The target is a putative toxin-antitoxin system toxin component of the PIN family.

Target sequence: MGSVKVRSVVIDTNVLVSALLFGGVPGKLIPLWKGRMIRPKASKEIIDEYLRVLAYPKLQLSEEEINFLLYYEILPYFEIVRIKEGPTLVVKDPSDDKFIRCAQAAGARIIISGDQHLLKLSPYLKIQILSPSDFLAQQERA

Starting nanobody, numbered sequentially along the chain: QVQLQESGGGLVQAGGSLRLSCAASGSTLGNGLVGWYRQAPGKQREFVAISRAGQTSYAGSVKGRFTISRDNAKNTVYLQMNSLEPEDTAVYYCNVPHPWQKYWGQGTQVTVSA

Predicted complex (target, then binder):
Amino acid sequence: MGSVKVRSVVIDTNVLVSALLFGGVPGKLIPLWKGRMIRPKASKEIIDEYLRVLAYPKLQLSEEEINFLLYYEILPYFEIVRIKEGPTLVVKDPSDDKFIRCAQAAGARIIISGDQHLLKLSPYLKIQILSPSDFLAQQERA
Amino acid sequence: QVQLQESGGGLVQAGGSLRLSCAASGSTLGNGLVGWYRQAPGKQREFVAISRAGQTSYAGSVKGRFTISRDNAKNTVYLQMNSLEPEDTAVYYCNVPHPWQKYWGQGTQVTVSA
Repeated sequence: MGSVKVRSVVIDTNVLVSALLFGGVPGKLIPLWKGRMIRPKASKEIIDEYLRVLAYPKLQLSEEEINFLLYYEILPYFEIVRIKEGPTLVVKDPSDDKFIRCAQAAGARIIISGDQHLLKLSPYLKIQILSPSDFLAQQERA
Repeated sequence: QVQLQESGGGLVQAGGSLRLSCAASGSTLGNGLVGWYRQAPGKQREFVAISRAGQTSYAGSVKGRFTISRDNAKNTVYLQMNSLEPEDTAVYYCNVPHPWQKYWGQGTQVTVSA
């Protein structure tokens, strides 16, 4: 009975959508969360953004397809955390605040993102921001 | 860019079976989302079946009769259609993973006679 640490992660929207629709390197995250080898965390604001992007007309996903992704691939594995009153975040790019706030609220030390704006913030306080490939390489060593 | 070639359609009597194939190039199936859709004359395109990483979902009208599958080595998606009914008559289209849009081919006609 060793000390096995299952790491909590926050996944940015483009990584989530790429994993679900295209697969590739981001897609390798899905076996990890389905196998409970990582613990994805999201807030309501993040889930709302996931659904908004999945609903983009150019993706041509039906409501049935979006519900399939939500109820079979996301919600059974993601812990939805409440954003609590806490320190004011001073981030000049408001579109990124939701991921940092979620990581802080969930006690997650990792954000997985391909967005250079987020990646350049790493480390943000105690939070590492990693690309999908860097995270996967790190996960293999853990 | 992504190219899709659907095949395997045809004329079949009610109760019969067909297996549709969709060969893809320019996109790798992997464990991404794949699906089948159909469009009858004068109707909107409707969802038939989707699959992602071993999970599947079917339209209620085809559940239990149709099976979606994939062969990653051939980069091909399949739809096995059993117990066909005249209401299944349509052009069938597949799609394969691409992060930001679906791609459609010419489709394959399925006609089910009474």

Every structure and every effect on binding described here is computed, and none is measured.

We begin in the nanobody's CDR3 with P99D, and the result is a predicted gain. The proline rests against target F22, whereas the aspartate hardly reaches it. Its neighbors pick up contacts, though: binder P97 now meets target L21, and binder W100 meets F22. Removing the proline may let the loop settle better onto this hydrophobic patch. We keep D99, and this design becomes the parent, the best so far, on which the next mutation is made.

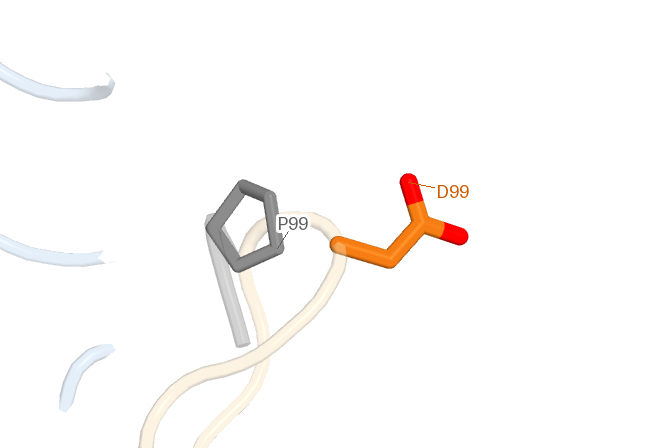
P99D, with the old binder laid onto the new pose, the old side chain gray and the new one orange; target residues, blue in close-ups, are too distant to appear here. These views use one predicted model apiece and draw its polar contacts as dashes; only those that persist from model to model count as bonds in the text.

In round two, Q55S in CDR2 scores above the parent. The glutamine lies against target F68. Serine keeps that contact and adds hydrogen bonds to target K34 and E73. A hydroxyl can both donate and accept, which plausibly suits a spot beside a lysine and a glutamate. S55 is carried forward.

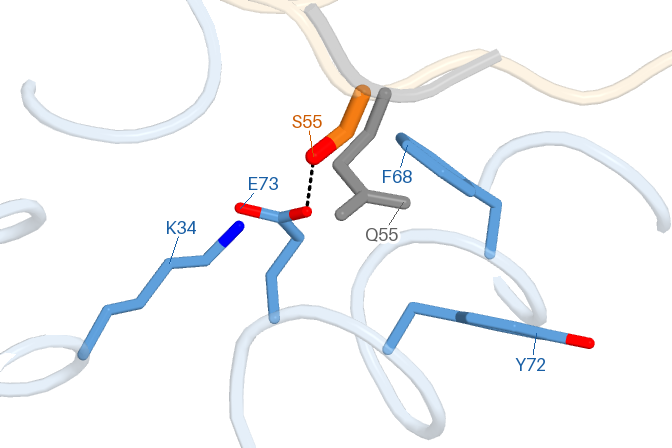
Q55S, with target K34, F68, Y72 and E73.

Now to CDR1 and L33A, where computed binding goes down sharply. Like the leucine, the alanine touches target L21 and makes a backbone-to-backbone hydrogen bond with it. The losses are elsewhere: binder Y37 gives up its hydrogen bond to target S62, and binder I50 and S55 come off target F68. The leucine's bulk may help seat the whole binding face, so it stays.

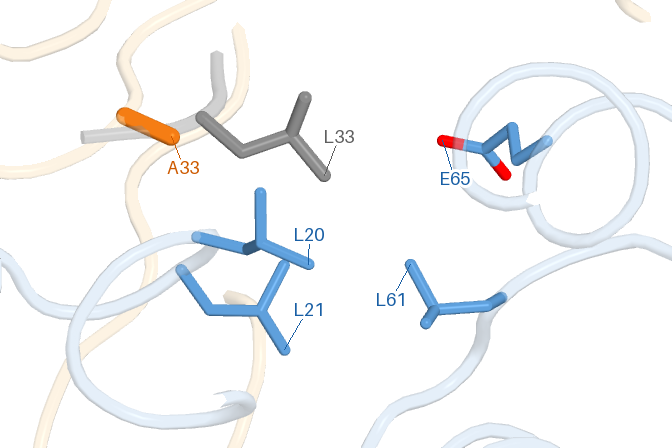
L33A, with target L20, L21, L61 and E65.

Round four, P97V in CDR3, ranks far lower than the parent. The proline nestles against target L21 and F22, while the valine only grazes L21 and L61. Binder L33 also loses its hold on L21, backbone hydrogen bond included, and binder R52 leaves target I30. The proline ring seems to support a fit that extends beyond its own loop.

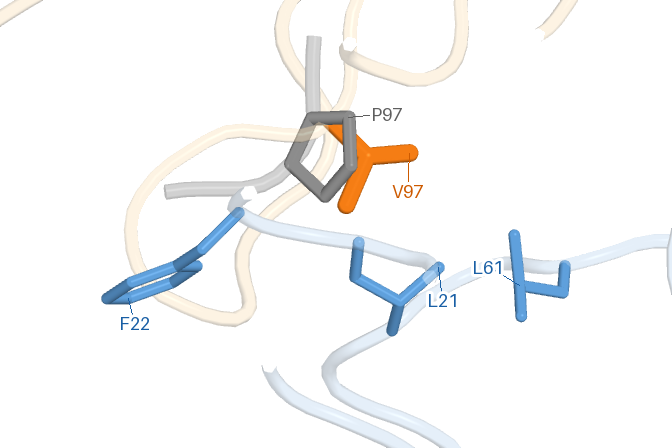
P97V, with target L21, F22 and L61.

Next comes S57V in CDR2, which is predicted to weaken binding. Serine contacts target F68, and valine reaches both F68 and Y72. Binder L33 gains a contact with F68 too, although binder F47 loses its contact with target E65. These changes don't clearly explain the loss, and they remind us that added contact need not improve a design.

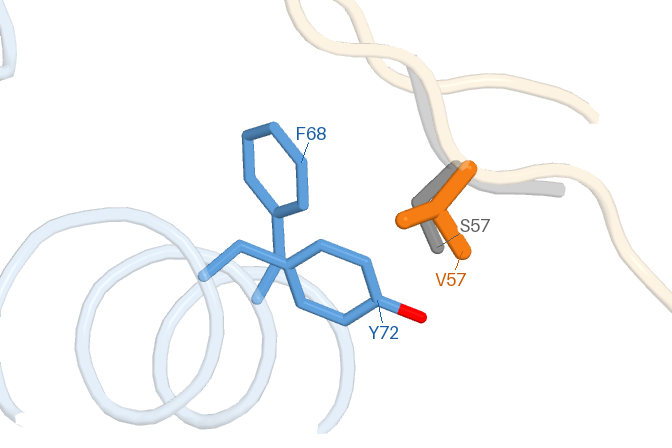
S57V, with target F68 and Y72.

With W100E in CDR3, we get a large predicted loss. The tryptophan spreads across target N14, V17, F22, V53 and L59, a mostly hydrophobic surface. Glutamate retains only F22 from that set and adds a hydrogen bond to target S18, while binder Y37 loses its bond to target S62. A polar contact apparently cannot repay the loss of the broad indole ring, especially when it brings a charge into greasy surroundings.

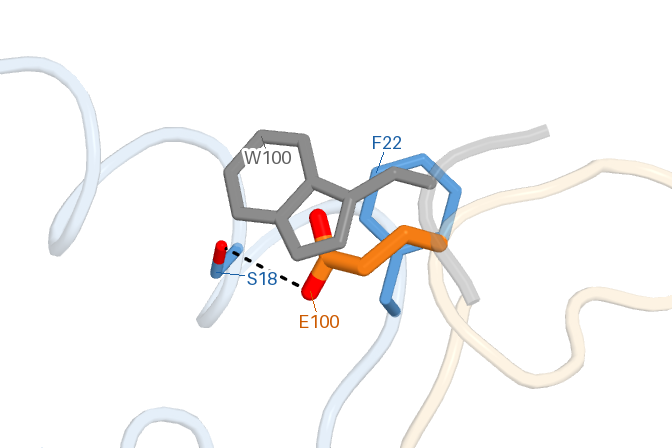
W100E, with the old binder laid onto the new pose and target S18 and F22 drawn.

Round seven is S57Y, and computed binding goes up. Where serine meets only target F68, tyrosine lies against both F68 and Y72. Remember that valine reaches those same residues and still ranks lower, so the manner of contact probably matters. An aromatic ring may fit these aromatic partners better than a short, branched side chain, and here no contact is lost elsewhere. Y57 joins D99 and S55 in the parent.

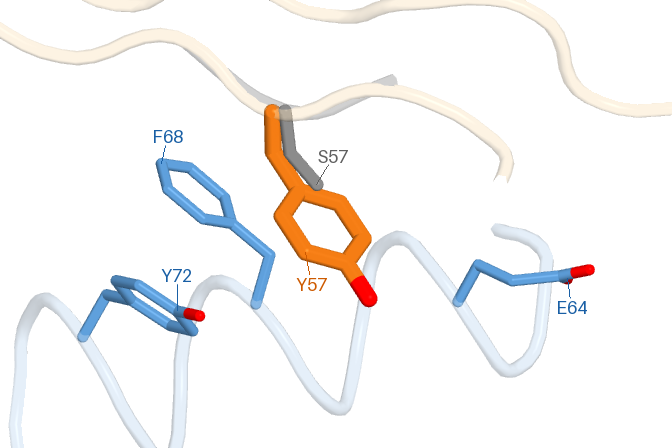
S57Y, with target E64, F68 and Y72.

On this new parent, P97V comes up again, and it scores below the parent. This time the valine preserves the proline's contacts with target L21 and F22, and binder R52 gains a hydrogen bond to the backbone of target A19. But binder N31, in CDR1, loses its contact with target G23 and its hydrogen bond to the G24 backbone. In both backgrounds, then, valine disturbs CDR1, which suggests that the proline helps the loops sit together on the target.

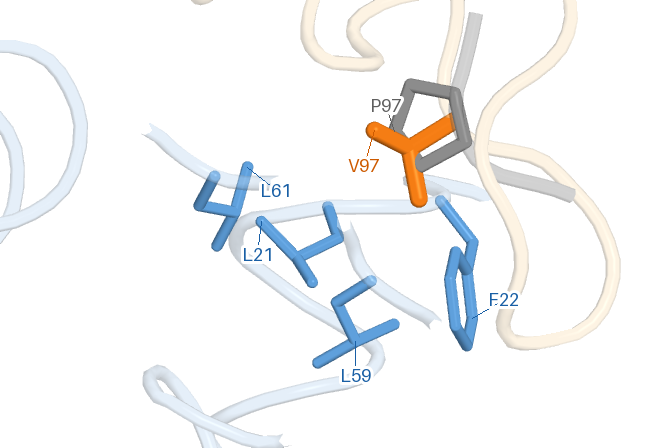
P97V, with target L21, F22, L59 and L61.

Round nine, H98Y in CDR3, leaves computed binding essentially unchanged. Histidine and tyrosine both just brush target F22, so the larger ring seems to find nothing more to hold. The parent keeps its histidine.

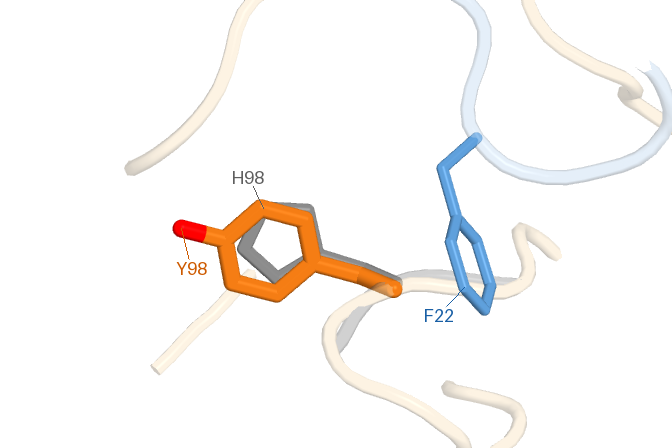
H98Y, with target F22.

Further along that loop, Q101E ranks about level with the parent. The glutamine only skims target K58 and L59, while the glutamate lies against K58 and forms a salt bridge with it. Why no gain? Charged groups must give up some water to pair, and that cost may cancel the attraction. The mutation is not kept.

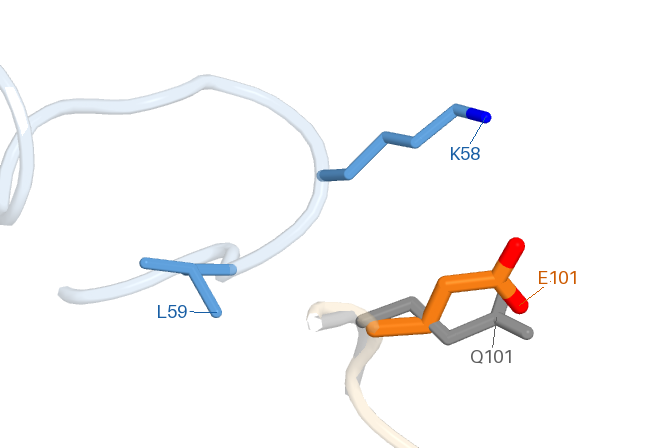
Q101E, with target K58 and L59.

Round eleven reverses a charge in CDR2 with R52E, which is predicted to weaken binding greatly. The arginine lies along target L20 and I30 and makes a salt bridge with target E73, despite the nearby positive charge of target K34. Glutamate instead touches F68 and E73, putting negative charge next to negative charge. Binder N31 also loses target G23, and binder F47 loses target E65. Both the charge and the long reach of arginine probably matter here.

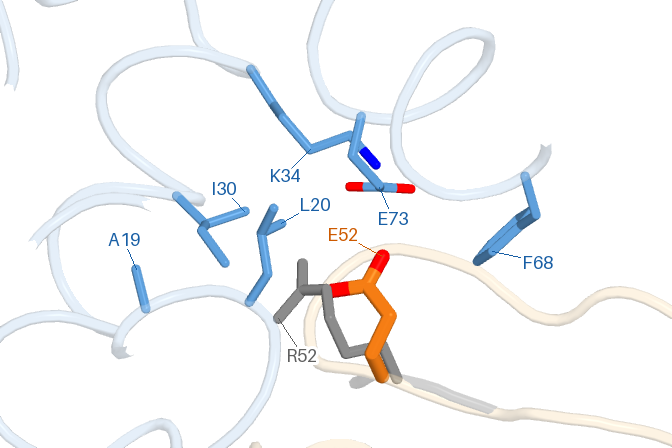
R52E, with target A19, L20, I30, K34, F68 and E73.

We return to CDR1 for L33S, and it scores far below the parent. The backbone hydrogen bond and the contact with target L21 survive. As with alanine, however, binder Y37 loses target S62 and binder I50 loses target F68, and now binder R52 slips off target I30 as well. A small residue fares badly here whether it is polar or not, which points to a need for leucine's hydrophobic volume.

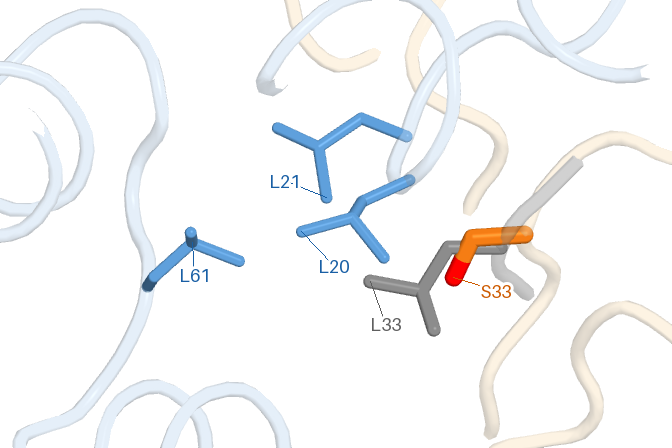
L33S, with target L20, L21 and L61.

Round thirteen, T56S in CDR2, brings no clear predicted change. Either residue makes only glancing contact with target F68, so the threonine's methyl group appears to matter little. Binder R52 is no longer close to the like charge of target K34, with no evident benefit. T56 remains.

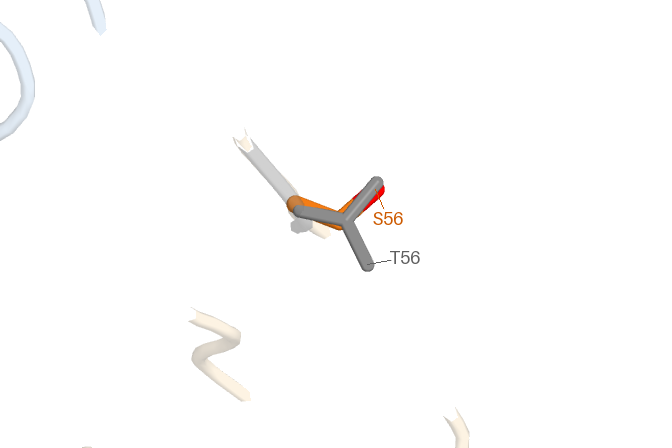
T56S, with no target residue near enough to draw.

Then we have Y57L, and computed binding goes down. Leucine holds on to target F68 but loses the tyrosine's contact with Y72. Elsewhere, binder N31 comes away from target G23, binder Y37 from target S62, and binder F47 from target E65. Taken with valine, this suggests that hydrophobicity alone is not enough at position 57, and that tyrosine's length and flat ring suit the site.

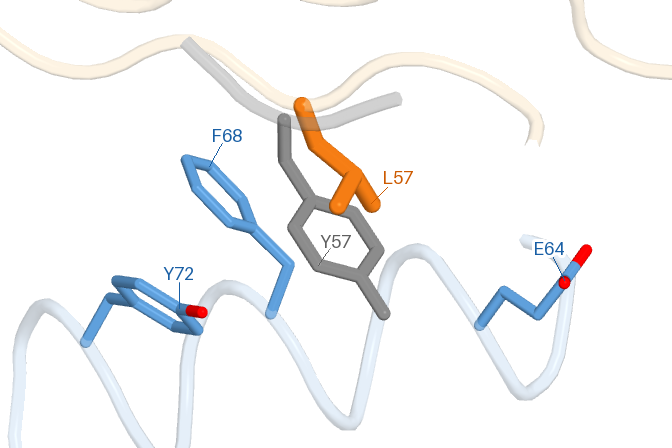
Y57L, with target E64, F68 and Y72.

In round fifteen, H98F gives a predicted loss. Phenylalanine, like histidine, scarcely meets target F22. Binder Y37 loses its hydrogen bond to target S62, and binder K102 loses its backbone hydrogen bond with target K58. Since tyrosine is tolerated, this position may prefer a ring with a polar group, but its direct contacts don't explain the difference.

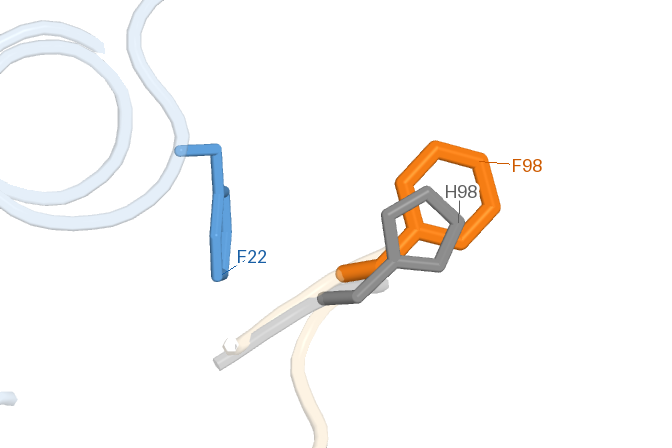
H98F, with target F22.

Round sixteen pairs mutations in CDR2 and CDR3, G54E/K102V, and together they are predicted to strengthen binding. Position 54 has no lasting contact with the target as either glycine or glutamate. At 102, the lysine has a salt bridge to target E65 and hydrogen bonds to the backbone of target K58 and Q60. Valine gives those up, stays against Q60 and adds a contact with the hydrophobic L59.

The rest of the interface shifts too. Binder F47 gains target F68, binder Y57 forms a hydrogen bond to target E73, and binder W100 reaches target K58. Meanwhile, binder I50 and S55 leave F68, and binder Y37 loses its bond to target S62. The new arrangement may fit better overall, but neither mutation is tested alone, so we can't assign the credit. Both go into the parent.

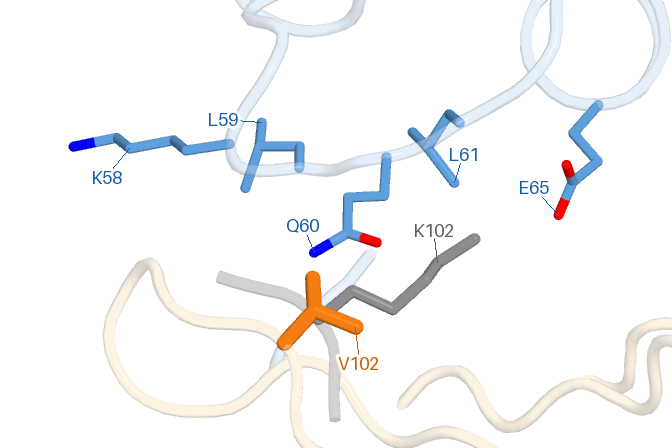
K102V, with target K58, L59, Q60, L61 and E65.

Next, Y58F in CDR2 ranks lower. The tyrosine sits at the fringe of target E64 and F68, and the phenylalanine makes no persistent contact. Binder I50 and S55 regain F68 and binder Y57 meets E64, but binder F47 loses F68, and Y57 loses its hydrogen bond to target E73. The missing hydroxyl may act indirectly, by changing how its neighbors sit. We keep Y58.

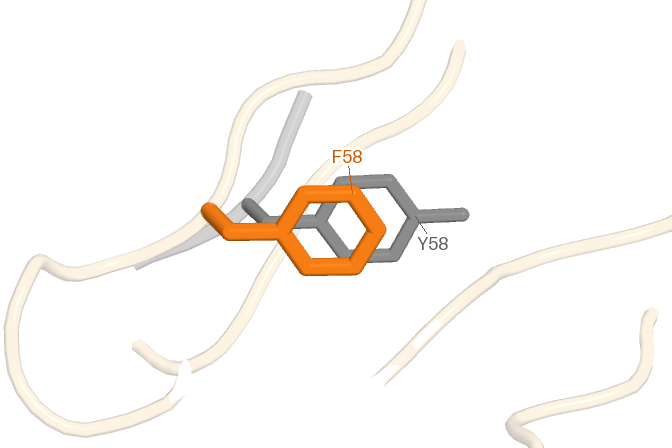
Y58F, with no target residue near enough to draw.

Round eighteen is S55R, and computed binding goes down steeply. Serine hydrogen-bonds to target K34 and E73. Arginine makes a salt bridge with E73 and leans on target F68, but it also brings a positive charge up to K34. Binder Y57 loses both its contact with target Y72 and its hydrogen bond to E73, and binder F47 loses F68. Serine also ranks above glutamine here, so this spot likely favors a small polar side chain.

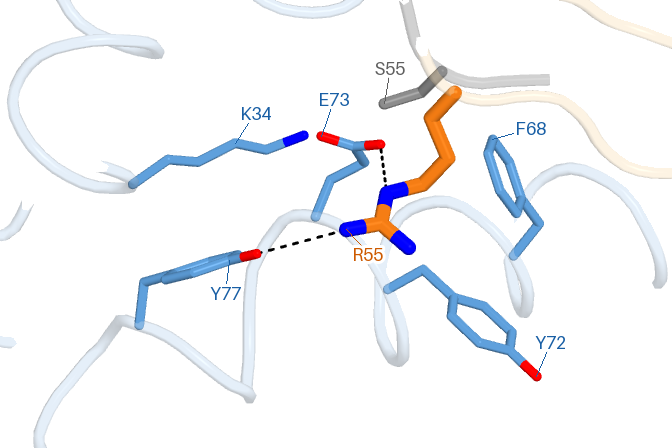
S55R, with target K34, F68, Y72, E73 and Y77.

That leaves the design from round sixteen as the best overall. It carries G54E/Q55S/S57Y/P99D/K102V, ranks far higher than the starting nanobody, and has a confidently predicted interface.

Final sequence: QVQLQESGGGLVQAGGSLRLSCAASGSTLGNGLVGWYRQAPGKQREFVAISRAESTYYAGSVKGRFTISRDNAKNTVYLQMNSLEPEDTAVYYCNVPHDWQVYWGQGTQVTVSA

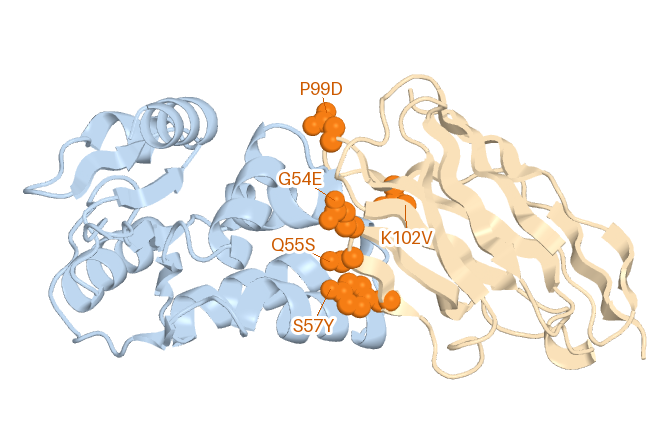
The whole final complex, with the target pale blue, the binder pale orange, and side chains that differ from the start as orange spheres.

So what does this target want from a binder? The predictions favor good coverage of its hydrophobic surface: a broad tryptophan at binder position 100 over target V17, F22, V53 and L59, a proline at 97 against L21 and F22, and a full-sized leucine at 33 beside L21. Around target E73, they favor a long, positive arginine at 52, a small serine at 55 that also bonds to K34, and a tyrosine at 57 whose ring meets F68 and Y72. Binder N31 adds contacts at target G23 and G24, and the binder's framework contributes through Y37 and F47 at target E65 and W104 at target Q60, though none of these is tested by mutation. Aspartate is preferred to proline at 99, and binder E54 and V102 are favored as a pair.

The predictions argue against shrinking 33, putting valine at 97, placing glutamate at 52 or 100, crowding 55 with arginine, or using valine or leucine at 57. They also disfavor phenylalanine at 58 and 98, even though those positions lie at the edge of the interface. And they give little reason to chase a new salt bridge for its own sake: the one at 101 brings no predicted gain, and the one at 55 comes with a large predicted loss.